A glutamate in a loop of the target, a DUF2513 domain-containing protein from Bacillaceae, sits among several side chains of the nanobody binder studied here. The structures and binding effects that follow all come from computation, and none has been measured.

Target sequence: MKREMDLIKTILLYLEANARPDKWIRGLNVEGYTEDQVYYHIKLLTETRLIEGRDAGIDQYFMWYASTLTWEGHEFLESIRNEAVWNKIQEIVKDKGGSISMEVLKSLAIKVSESLFLS

Starting nanobody: QVQLVESGGGLVQAEGSLRLSCLVSGDTKGVISMGWYRQAPGKQREFVARILLGGGISYADSVRGRFTISKDNSKKTLYLQMGSLQPEDTAVYYCRLGMVGEYWGQGTQVTVSS

Co-folded model of the target and the binder:
Amino acid sequence: MKREMDLIKTILLYLEANARPDKWIRGLNVEGYTEDQVYYHIKLLTETRLIEGRDAGIDQYFMWYASTLTWEGHEFLESIRNEAVWNKIQEIVKDKGGSISMEVLKSLAIKVSESLFLS
Amino acid sequence: QVQLVESGGGLVQAEGSLRLSCLVSGDTKGVISMGWYRQAPGKQREFVARILLGGGISYADSVRGRFTISKDNSKKTLYLQMGSLQPEDTAVYYCRLGMVGEYWGQGTQVTVSS
């Protein structure tokens, strides 16, 4: 299943605005994406420590719940909220054909953000 | 609780234009995306266009370049401007909110005559 950068950003924005520590978000529908795409990206964001999430699959069903952003998630979101940073990240992801890990993307977002600030 | 009411459908000749509206009422907190879908007779409902919370817009290949999705937050209204309409665009058009739960409008009929 392909990593969708627009979906990543959208989920982070949604959780910033709507998440509560005492609630799990389940059954989130995002227009233009399948249920499995949304679950896969919640899994990805959880495994890379950008959000609090958990595997909620039963039997053969693939399902993930989301909660809040982590502090790393907030820092990443603040970096990519800047359009110049976001455009650069998407350019790099496009150029590499999606071979860049999320750990590299997290570090890159910070470095690009720092570069723009210091220049 | 949210409610969706589509309008602006009708009968139009090929190459014509229509503008669909979707009025959203109720509590819109928790909306992550807004979109348009359509269902032709005997076919499955298919994706047409959407807008994400962060502003990203996407279209189905079959309508790209001919349709434009937009929104007016002050009027709580989602729009679909449809141009260069063809008979194959004949369908019931539905708006949908991306959020937890199922929130669809009742649909508006678009009929394109040759």
């Amino acid at each position: 299943m392909k990593r969708e950068m627009d979906l990543i950003k959208t989920i982070l924005l949604y959780l910033e605005a709507n998440a509560r520590p005492d609630k799990w978000i389940r059954g989130l529908n995002v227009e233009g994406y399948t249920e499995d795409q949304v679950y896969y990206h919640i899994k990805l964001l959880t495994e890379t420590r950008l959000i609090e999430g958990r595997d909620a699959g039963i039997d053969q069903y693939f399902m993930w719940y989301a909660s809040t952003l982590t502090w790393e998630g907030h820092e990443f979101l603040e970096s990519i909220r800047n359009e110049a940073v976001w455009n650069k990240i998407q350019e790099i992801v496009k150029d590499k054909g999606g071979s860049i890990s999320m750990e590299v993307l997290k570090s890159l977002a910070i470095k690009v953000s720092e570069s723009l600030f210091l220049s | 609780q949210v409610q969706l009411v589509e309008s602006g459908g009708g009968l139009v000749q090929a190459e014509g234009s229509l503008r669909l509206s979707c009025l959203v009422s109720g509590d819109t907190k928790g909306v992550i995306s807004m979109g348009w879908y359509r269902q032709a007779p005997g076919k499955q409902r298919e994706f047409v266009a959407r807008i994400l919370l962060g502003g990203g817009i996407s279209y189905a290949d079959s309508v790209r370049g001919r349709f434009t999705i937009s929104k007016d937050n002050s009027k709580k209204t989602l729009y679909l401007q449809m141009g260069s309409l063809q008979p194959e665009d004949t369908a019931v058009y539905y708006c949908r909110l991306g959020m937890v739960g199922e929130y669809w409008g009742q649909g508006t009929q678009v009929t394109v005559s040759s």

Residues are numbered sequentially along each chain, not by an antibody scheme. The glutamate is the target's E31, met by binder S33, Y37, R50, R96 and G98. Beside its loop lies a helix bearing target D6, T10, L13, Y14 and N18. Each round makes substitutions in the reference, the best binder so far, which is initially the starting nanobody.

## Round 1

What does I32→V do to binding? Nothing notable; predicted binding holds steady. In CDR1, the binder's I32 rests against target T10, Y14, L28 and V30. Valine, one carbon smaller, keeps only T10 and Y14, while binder R96 gains a salt bridge to target E31. Losses and gains may cancel, and the reference keeps isoleucine.

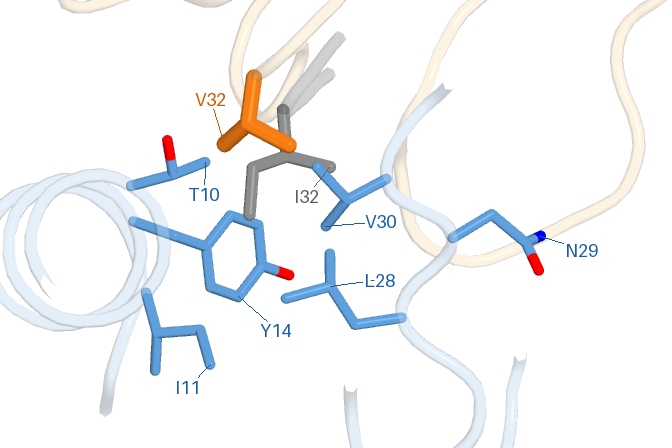
I32→V near target T10, Y14, L28 and V30, with the old side chain gray, the new one orange and target residues blue. In every panel, a dashed line is a polar contact in that particular model; a bond that most other predictions lack is treated as absent in the text.

## Round 2

Is the M34→Q version a better binder than the reference? Yes, it is predicted to be better, and it becomes the reference. Both side chains at this CDR1 position only graze target E31. Binder R96 leaves target N29 and forms a salt bridge with E31, but that bridge brought no net gain in round 1, so the contacts do not fully explain the improvement.

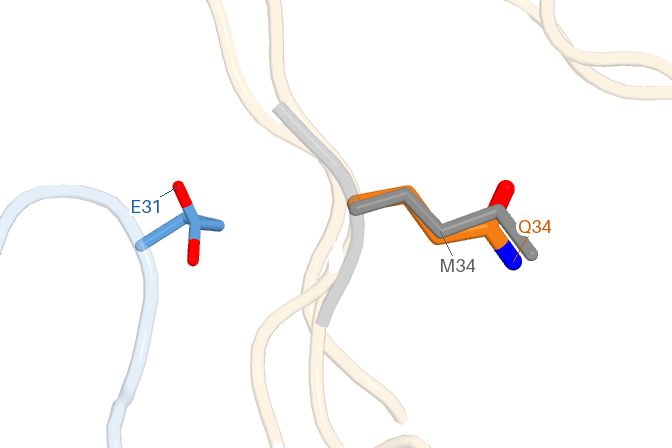
M34→Q beside target E31.

## Round 3

Might the L52→M/G98→Q variant be expected to bind more poorly? Yes, far poorer binding is expected. In the reference, CDR2's L52 nestles against target D6, T10 and Y33, and the backbone of CDR3's G98 hydrogen-bonds to target E31. The variant has no reliable bound structure. Flexible methionine may fit less well, or glutamine may crowd the glycine's place.

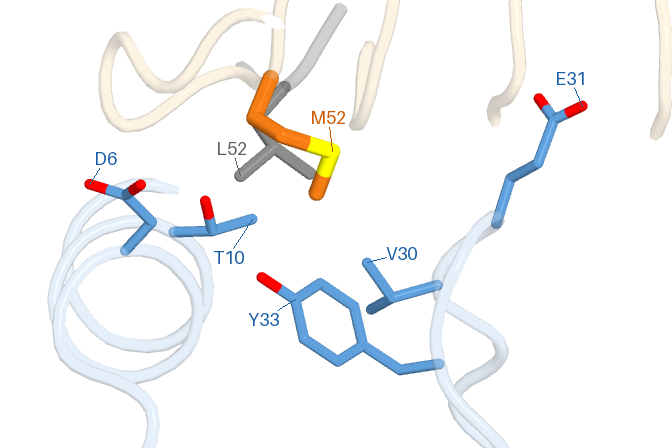
L52→M with target D6, T10 and Y33.

## Round 4

Is L52→Q/L97→M worth synthesizing for tighter binding? No, it is predicted to bind much worse, with no convincing placement on the target. Glutamine puts a polar amide where leucine offered hydrocarbon to target T10 and Y33. CDR3's L97 only brushes target E31, making position 52 the likelier cause, though the pair cannot be separated.

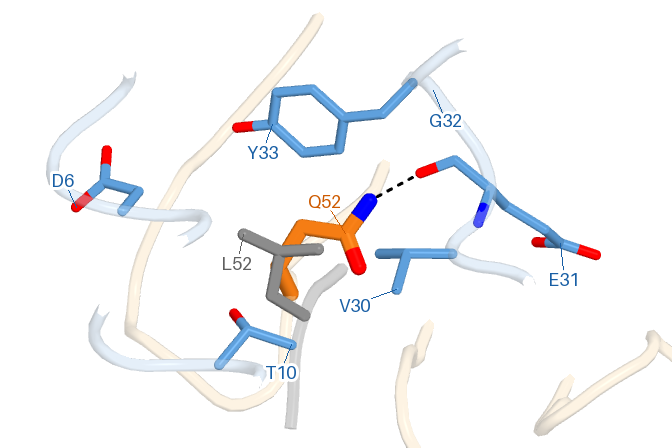
L52→Q with target D6, T10 and Y33.

## Round 5

Is binding better after L52→G/G101→Y, or not? It is not; the prediction is far worse, and the arrangement of the complex is uncertain. Glycine removes the side chain that met target D6, T10 and Y33. Tyrosine adds a bulky ring in CDR3, where G101's backbone hydrogen-bonded to target N29. Either could be costly.

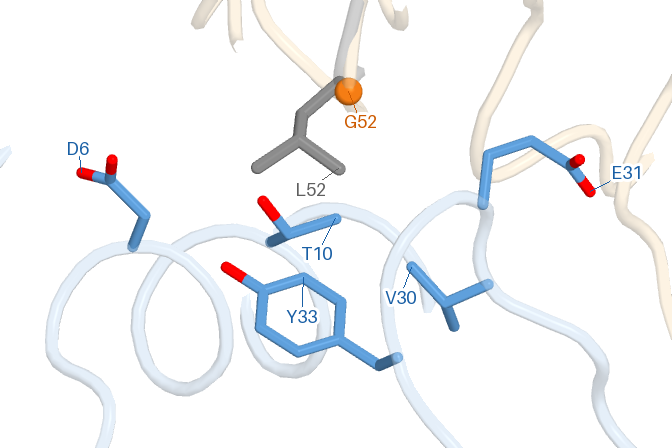
L52→G, overlaid on the reference pose, with target D6, T10 and Y33.

## Round 6

Does L52→I/E102→S tend to improve or spoil binding? It is predicted to spoil it badly, leaving no dependable pose. Isoleucine matches leucine in size but branches nearer the backbone, which may not suit the space by target T10 and Y33. Serine removes a CDR3 charge that hardly reached target N29.

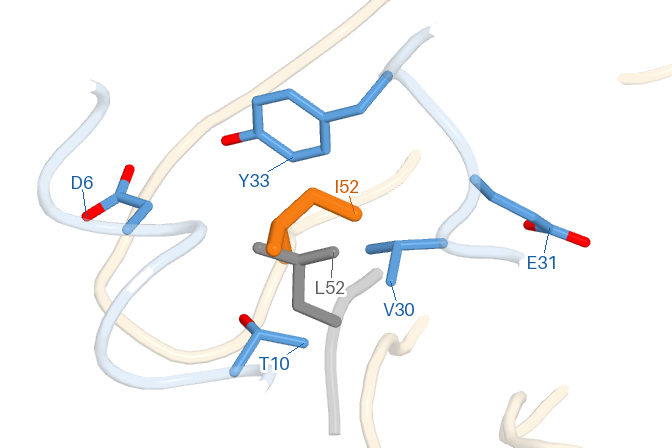
L52→I with target D6, T10 and Y33.

## Round 7

What does L52→V do to binding? It greatly weakens predicted binding, and no trustworthy complex emerges. This substitution comes alone, so position 52 is responsible. Valine is hydrophobic too, but it is shorter and branches earlier, and probably cannot span target D6, T10 and Y33 as leucine does.

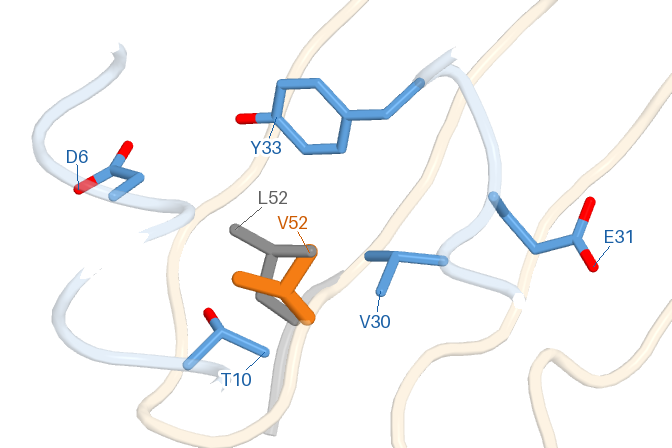
L52→V with target D6, T10 and Y33.

## Round 8

Is the G30→N/S33→D version a better binder than the reference? No, it is modelled as poorer. In CDR1, binder position 30 loses its backbone hydrogen bond to target N18. Aspartate keeps serine's bond to the backbone of target E31 but brings one negative charge near another, a plausible penalty. Binder R50 also loses target Y33, and binder F47 loses target G32.

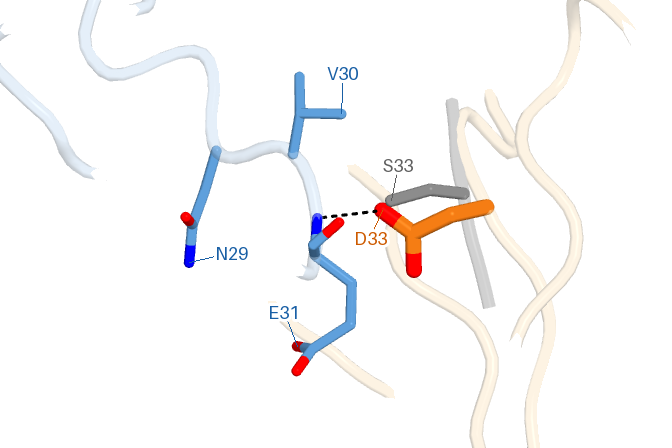
S33→D with target N29, V30 and E31.

## Round 9

Might the R50→K variant be expected to bind more poorly? Yes, much poorer binding is expected. This CDR2 arginine lies against target E31 and Y33, hydrogen-bonding to the backbone of the first and the side chain of the second. Lysine still touches E31 but makes neither bond, and binder I32 slips off target T10 and L28. Positive charge alone seems unable to replace arginine's broad, bond-donating guanidinium group.

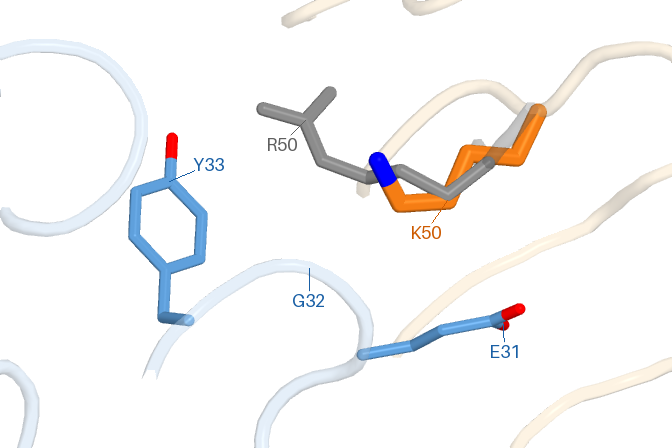
R50→K with target E31, G32 and Y33.

## Round 10

Is L52→I alone worth synthesizing for tighter binding? No, it is predicted to bind far worse. Isoleucine keeps target D6 and Y33 but trades T10 for V30. Binder I32 also loses T10, and binder S33's hydrogen bond moves from the backbone of target E31 to its side chain. Moving a single branch apparently shifts the surrounding interface.

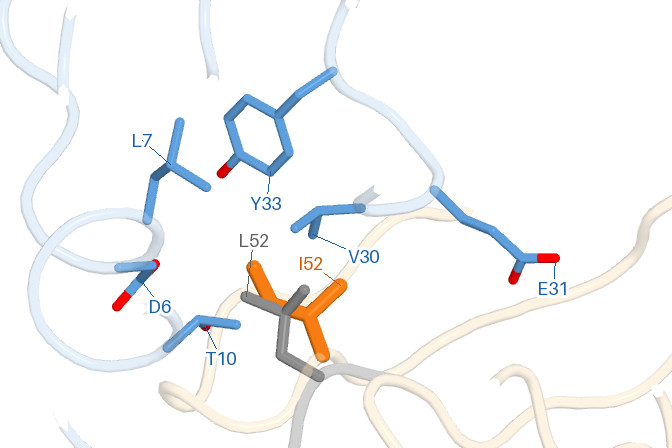
L52→I with target D6, T10, V30 and Y33.

## Round 11

Is binding better after S33→N/G54→A, or not? No, it is computed to be much worse, without a credible bound structure. The binder's small S33 bonded to the backbone of target E31, while CDR2's G54 skimmed target K9, T10 and L13. Both substitutions add bulk where room may be scarce.

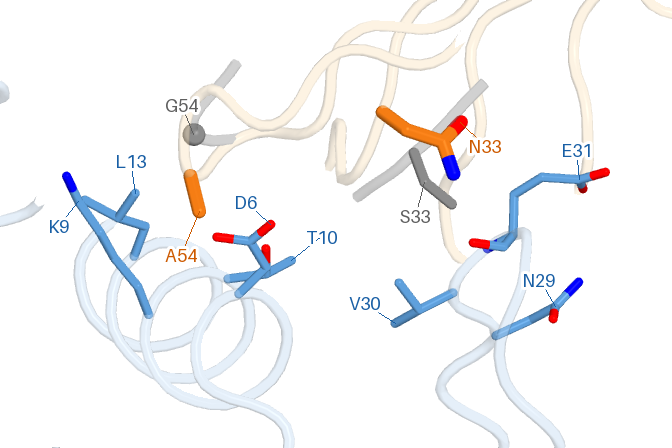
S33→N/G54→A with target K9, T10, L13 and E31.

## Round 12

Does K29→S tend to improve or spoil binding? It is predicted to spoil it. The CDR1 lysine scarcely meets target N18, and serine gains a backbone hydrogen bond there. However, binder I32 loses target T10, and binder S33 loses its packing and backbone bond at target E31. A gain at the edge seems not to repay disturbance at the centre.

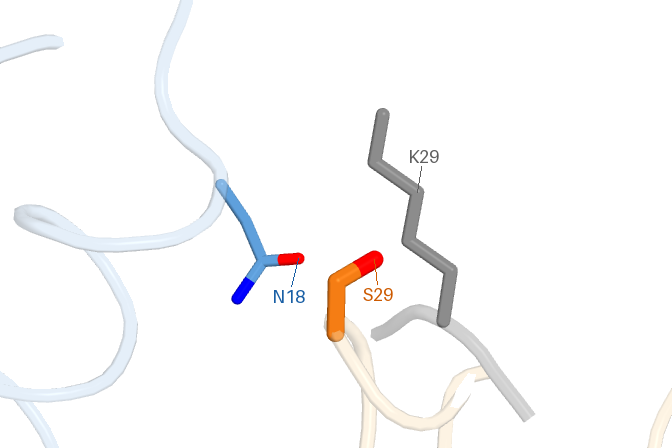
K29→S beside target N18.

## Round 13

What does R50→F/L53→W do to binding? It sharply weakens predicted binding, and the binder finds no convincing position. Phenylalanine cannot supply arginine's hydrogen bonds to target E31 and Y33. Tryptophan may be too large where CDR2's L53 lay against target L13 and Y14, but its own effect is unknown.

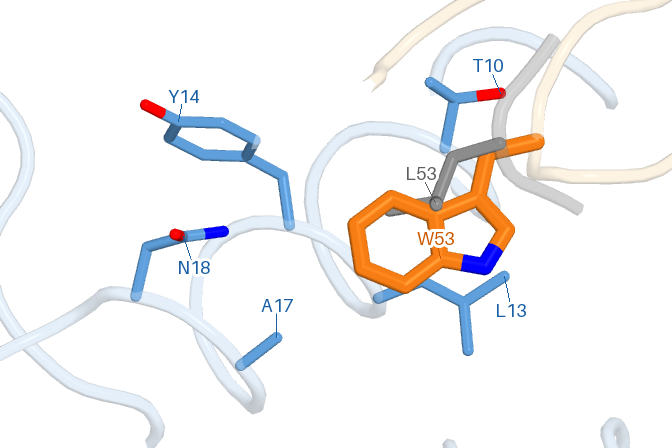
L53→W with target T10, L13, Y14 and N18.

## Round 14

Is the L52→S/R96→Y version a better binder than the reference? No, it is predicted to be far poorer, with an unresolved pose. Small, polar serine is unlikely to cover target D6, T10 and Y33. Uncharged tyrosine cannot keep the salt bridge from CDR3's R96 to target E31.

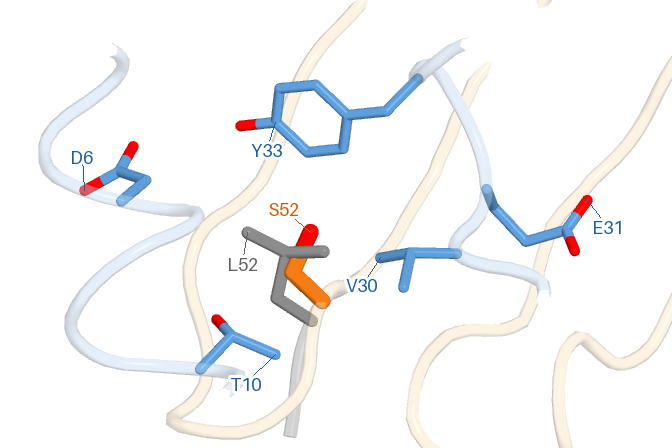
L52→S, overlaid on the reference pose, with target D6, T10 and Y33.

## Round 15

Might L97→R/G98→T be expected to bind more poorly? Yes, far poorer binding is expected, and no pose is reliable. Arginine near target E31 sounds attractive, but binder L97 made little contact with it and may point elsewhere. Branched threonine could also obstruct the close approach that lets G98's backbone bond to E31.

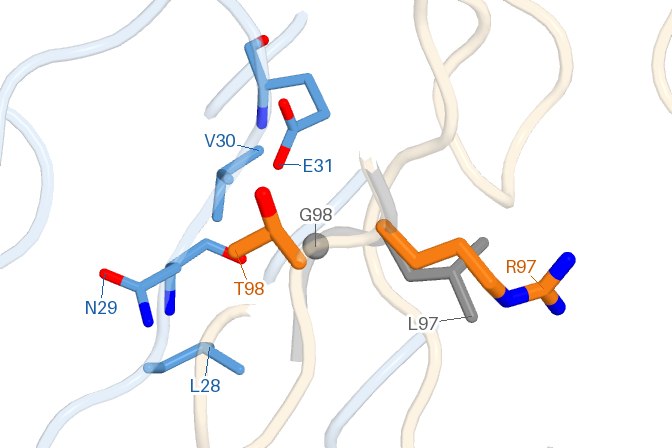
L97→R/G98→T, overlaid on the reference pose, with target N29, V30 and E31.

## Round 16

Is L52→P worth synthesizing for tighter binding? No, predicted binding is much worse, and the complex is poorly defined. Proline lacks leucine's reach toward target D6, T10 and Y33, and its ring may distort CDR2. Taken together, the variants at position 52 suggest a need for leucine's particular shape.

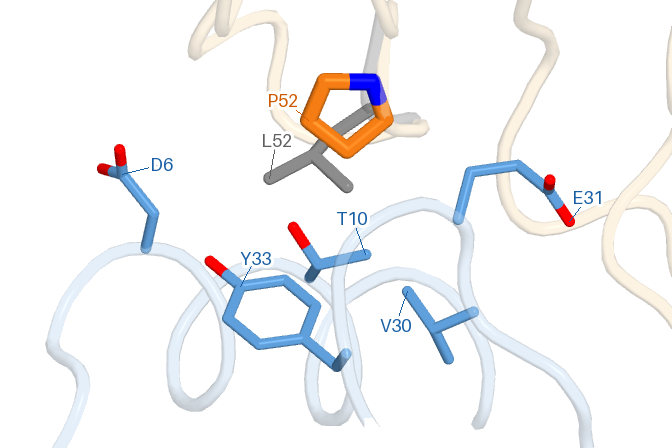
L52→P, overlaid on the reference pose, with target D6, T10 and Y33.

## Round 17

Is binding better after V100→Q/E102→S, or not? Better, according to the prediction, and both substitutions enter the reference. In CDR3, valine touched target L28, whereas the longer, polar glutamine reaches target I25 and hydrogen-bonds to the backbone of R26. Serine settles against target N29, which glutamate only grazed, and binder G101 gains a backbone bond to target G27. CDR3 seems to follow the target loop more closely, though neither substitution can claim the credit alone.

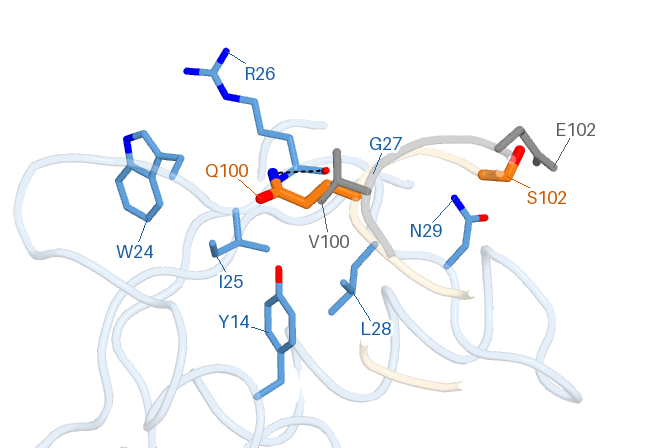
V100→Q/E102→S with target I25, R26, G27, L28 and N29.

## Round 18

Does G30→D tend to improve or spoil binding? In the prediction it seems to do neither, so the reference keeps glycine. The binder gives up a backbone hydrogen bond to target N18 and gains contact with target Y14. This tolerance hints that S33→D was the costlier substitution in round 8, without proving it.

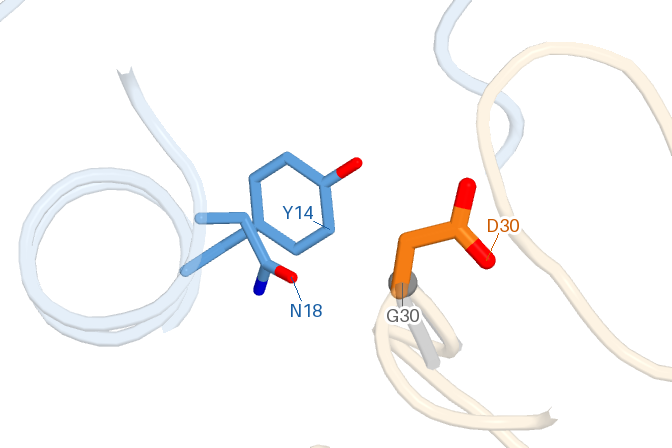
G30→D with target Y14 and N18.

## Round 19

What does G98→S/Q100→V do to binding? It weakens predicted binding greatly. Serine hydrogen-bonds to target E31 in place of glycine's backbone, while valine loses target I25 and R26 and finds no lasting partner. Binder I32 again loses target T10. The extra side chain at 98 may displace CDR3, but the two effects are not separated.

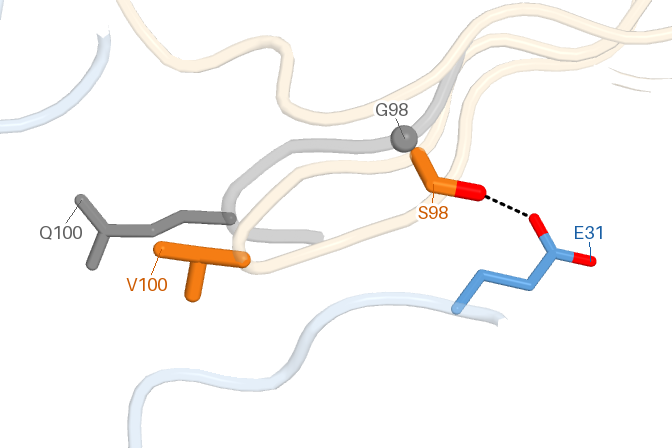
G98→S/Q100→V near target E31, with the previous binder overlaid on the new pose.

## What this target wants

The best design overall is that of round 17, carrying M34→Q/V100→Q/E102→S. It is predicted to bind far better than the starting nanobody, with moderate confidence in its modelled interface.

Final nanobody: QVQLVESGGGLVQAEGSLRLSCLVSGDTKGVISQGWYRQAPGKQREFVARILLGGGISYADSVRGRFTISKDNSKKTLYLQMGSLQPEDTAVYYCRLGMQGSYWGQGTQVTVSS

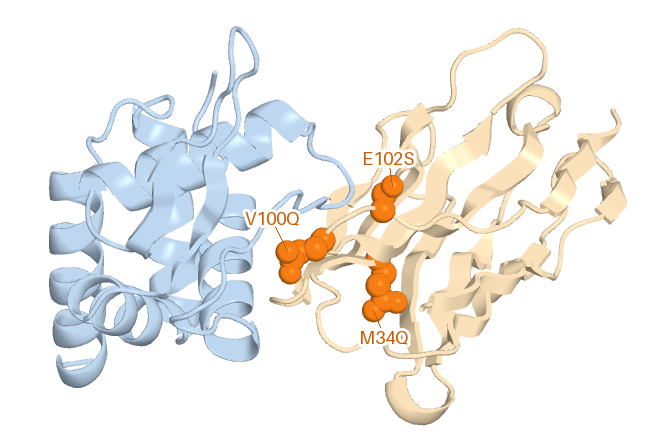
The final complex, with the target pale blue, the binder pale orange and side chains that differ from the start as orange spheres.

The predictions favor surrounding target E31 with hydrogen-bond donors and positive charge, from binder S33, Y37, R50, R96 and the backbone of G98. Arginine at 50 and leucine at 52 have the clearest support, since even close relatives fare badly. Binder I32 and L53 supply hydrophobic contact with the target helix, and position 32 also accepts valine. The predictions further favor glutamine at 34, for unclear reasons, and polar Q100 with small S102 along target residues 25 to 29.

They argue against replacing binder L52, R50 or, less strongly, K29. On the evidence of paired substitutions only, they also disfavor negative charge or extra bulk at 33 and any side chain at 98. New hydrogen bonds are no guarantee: binder G54 gains one to target T10 in several variants, all predicted to bind worse.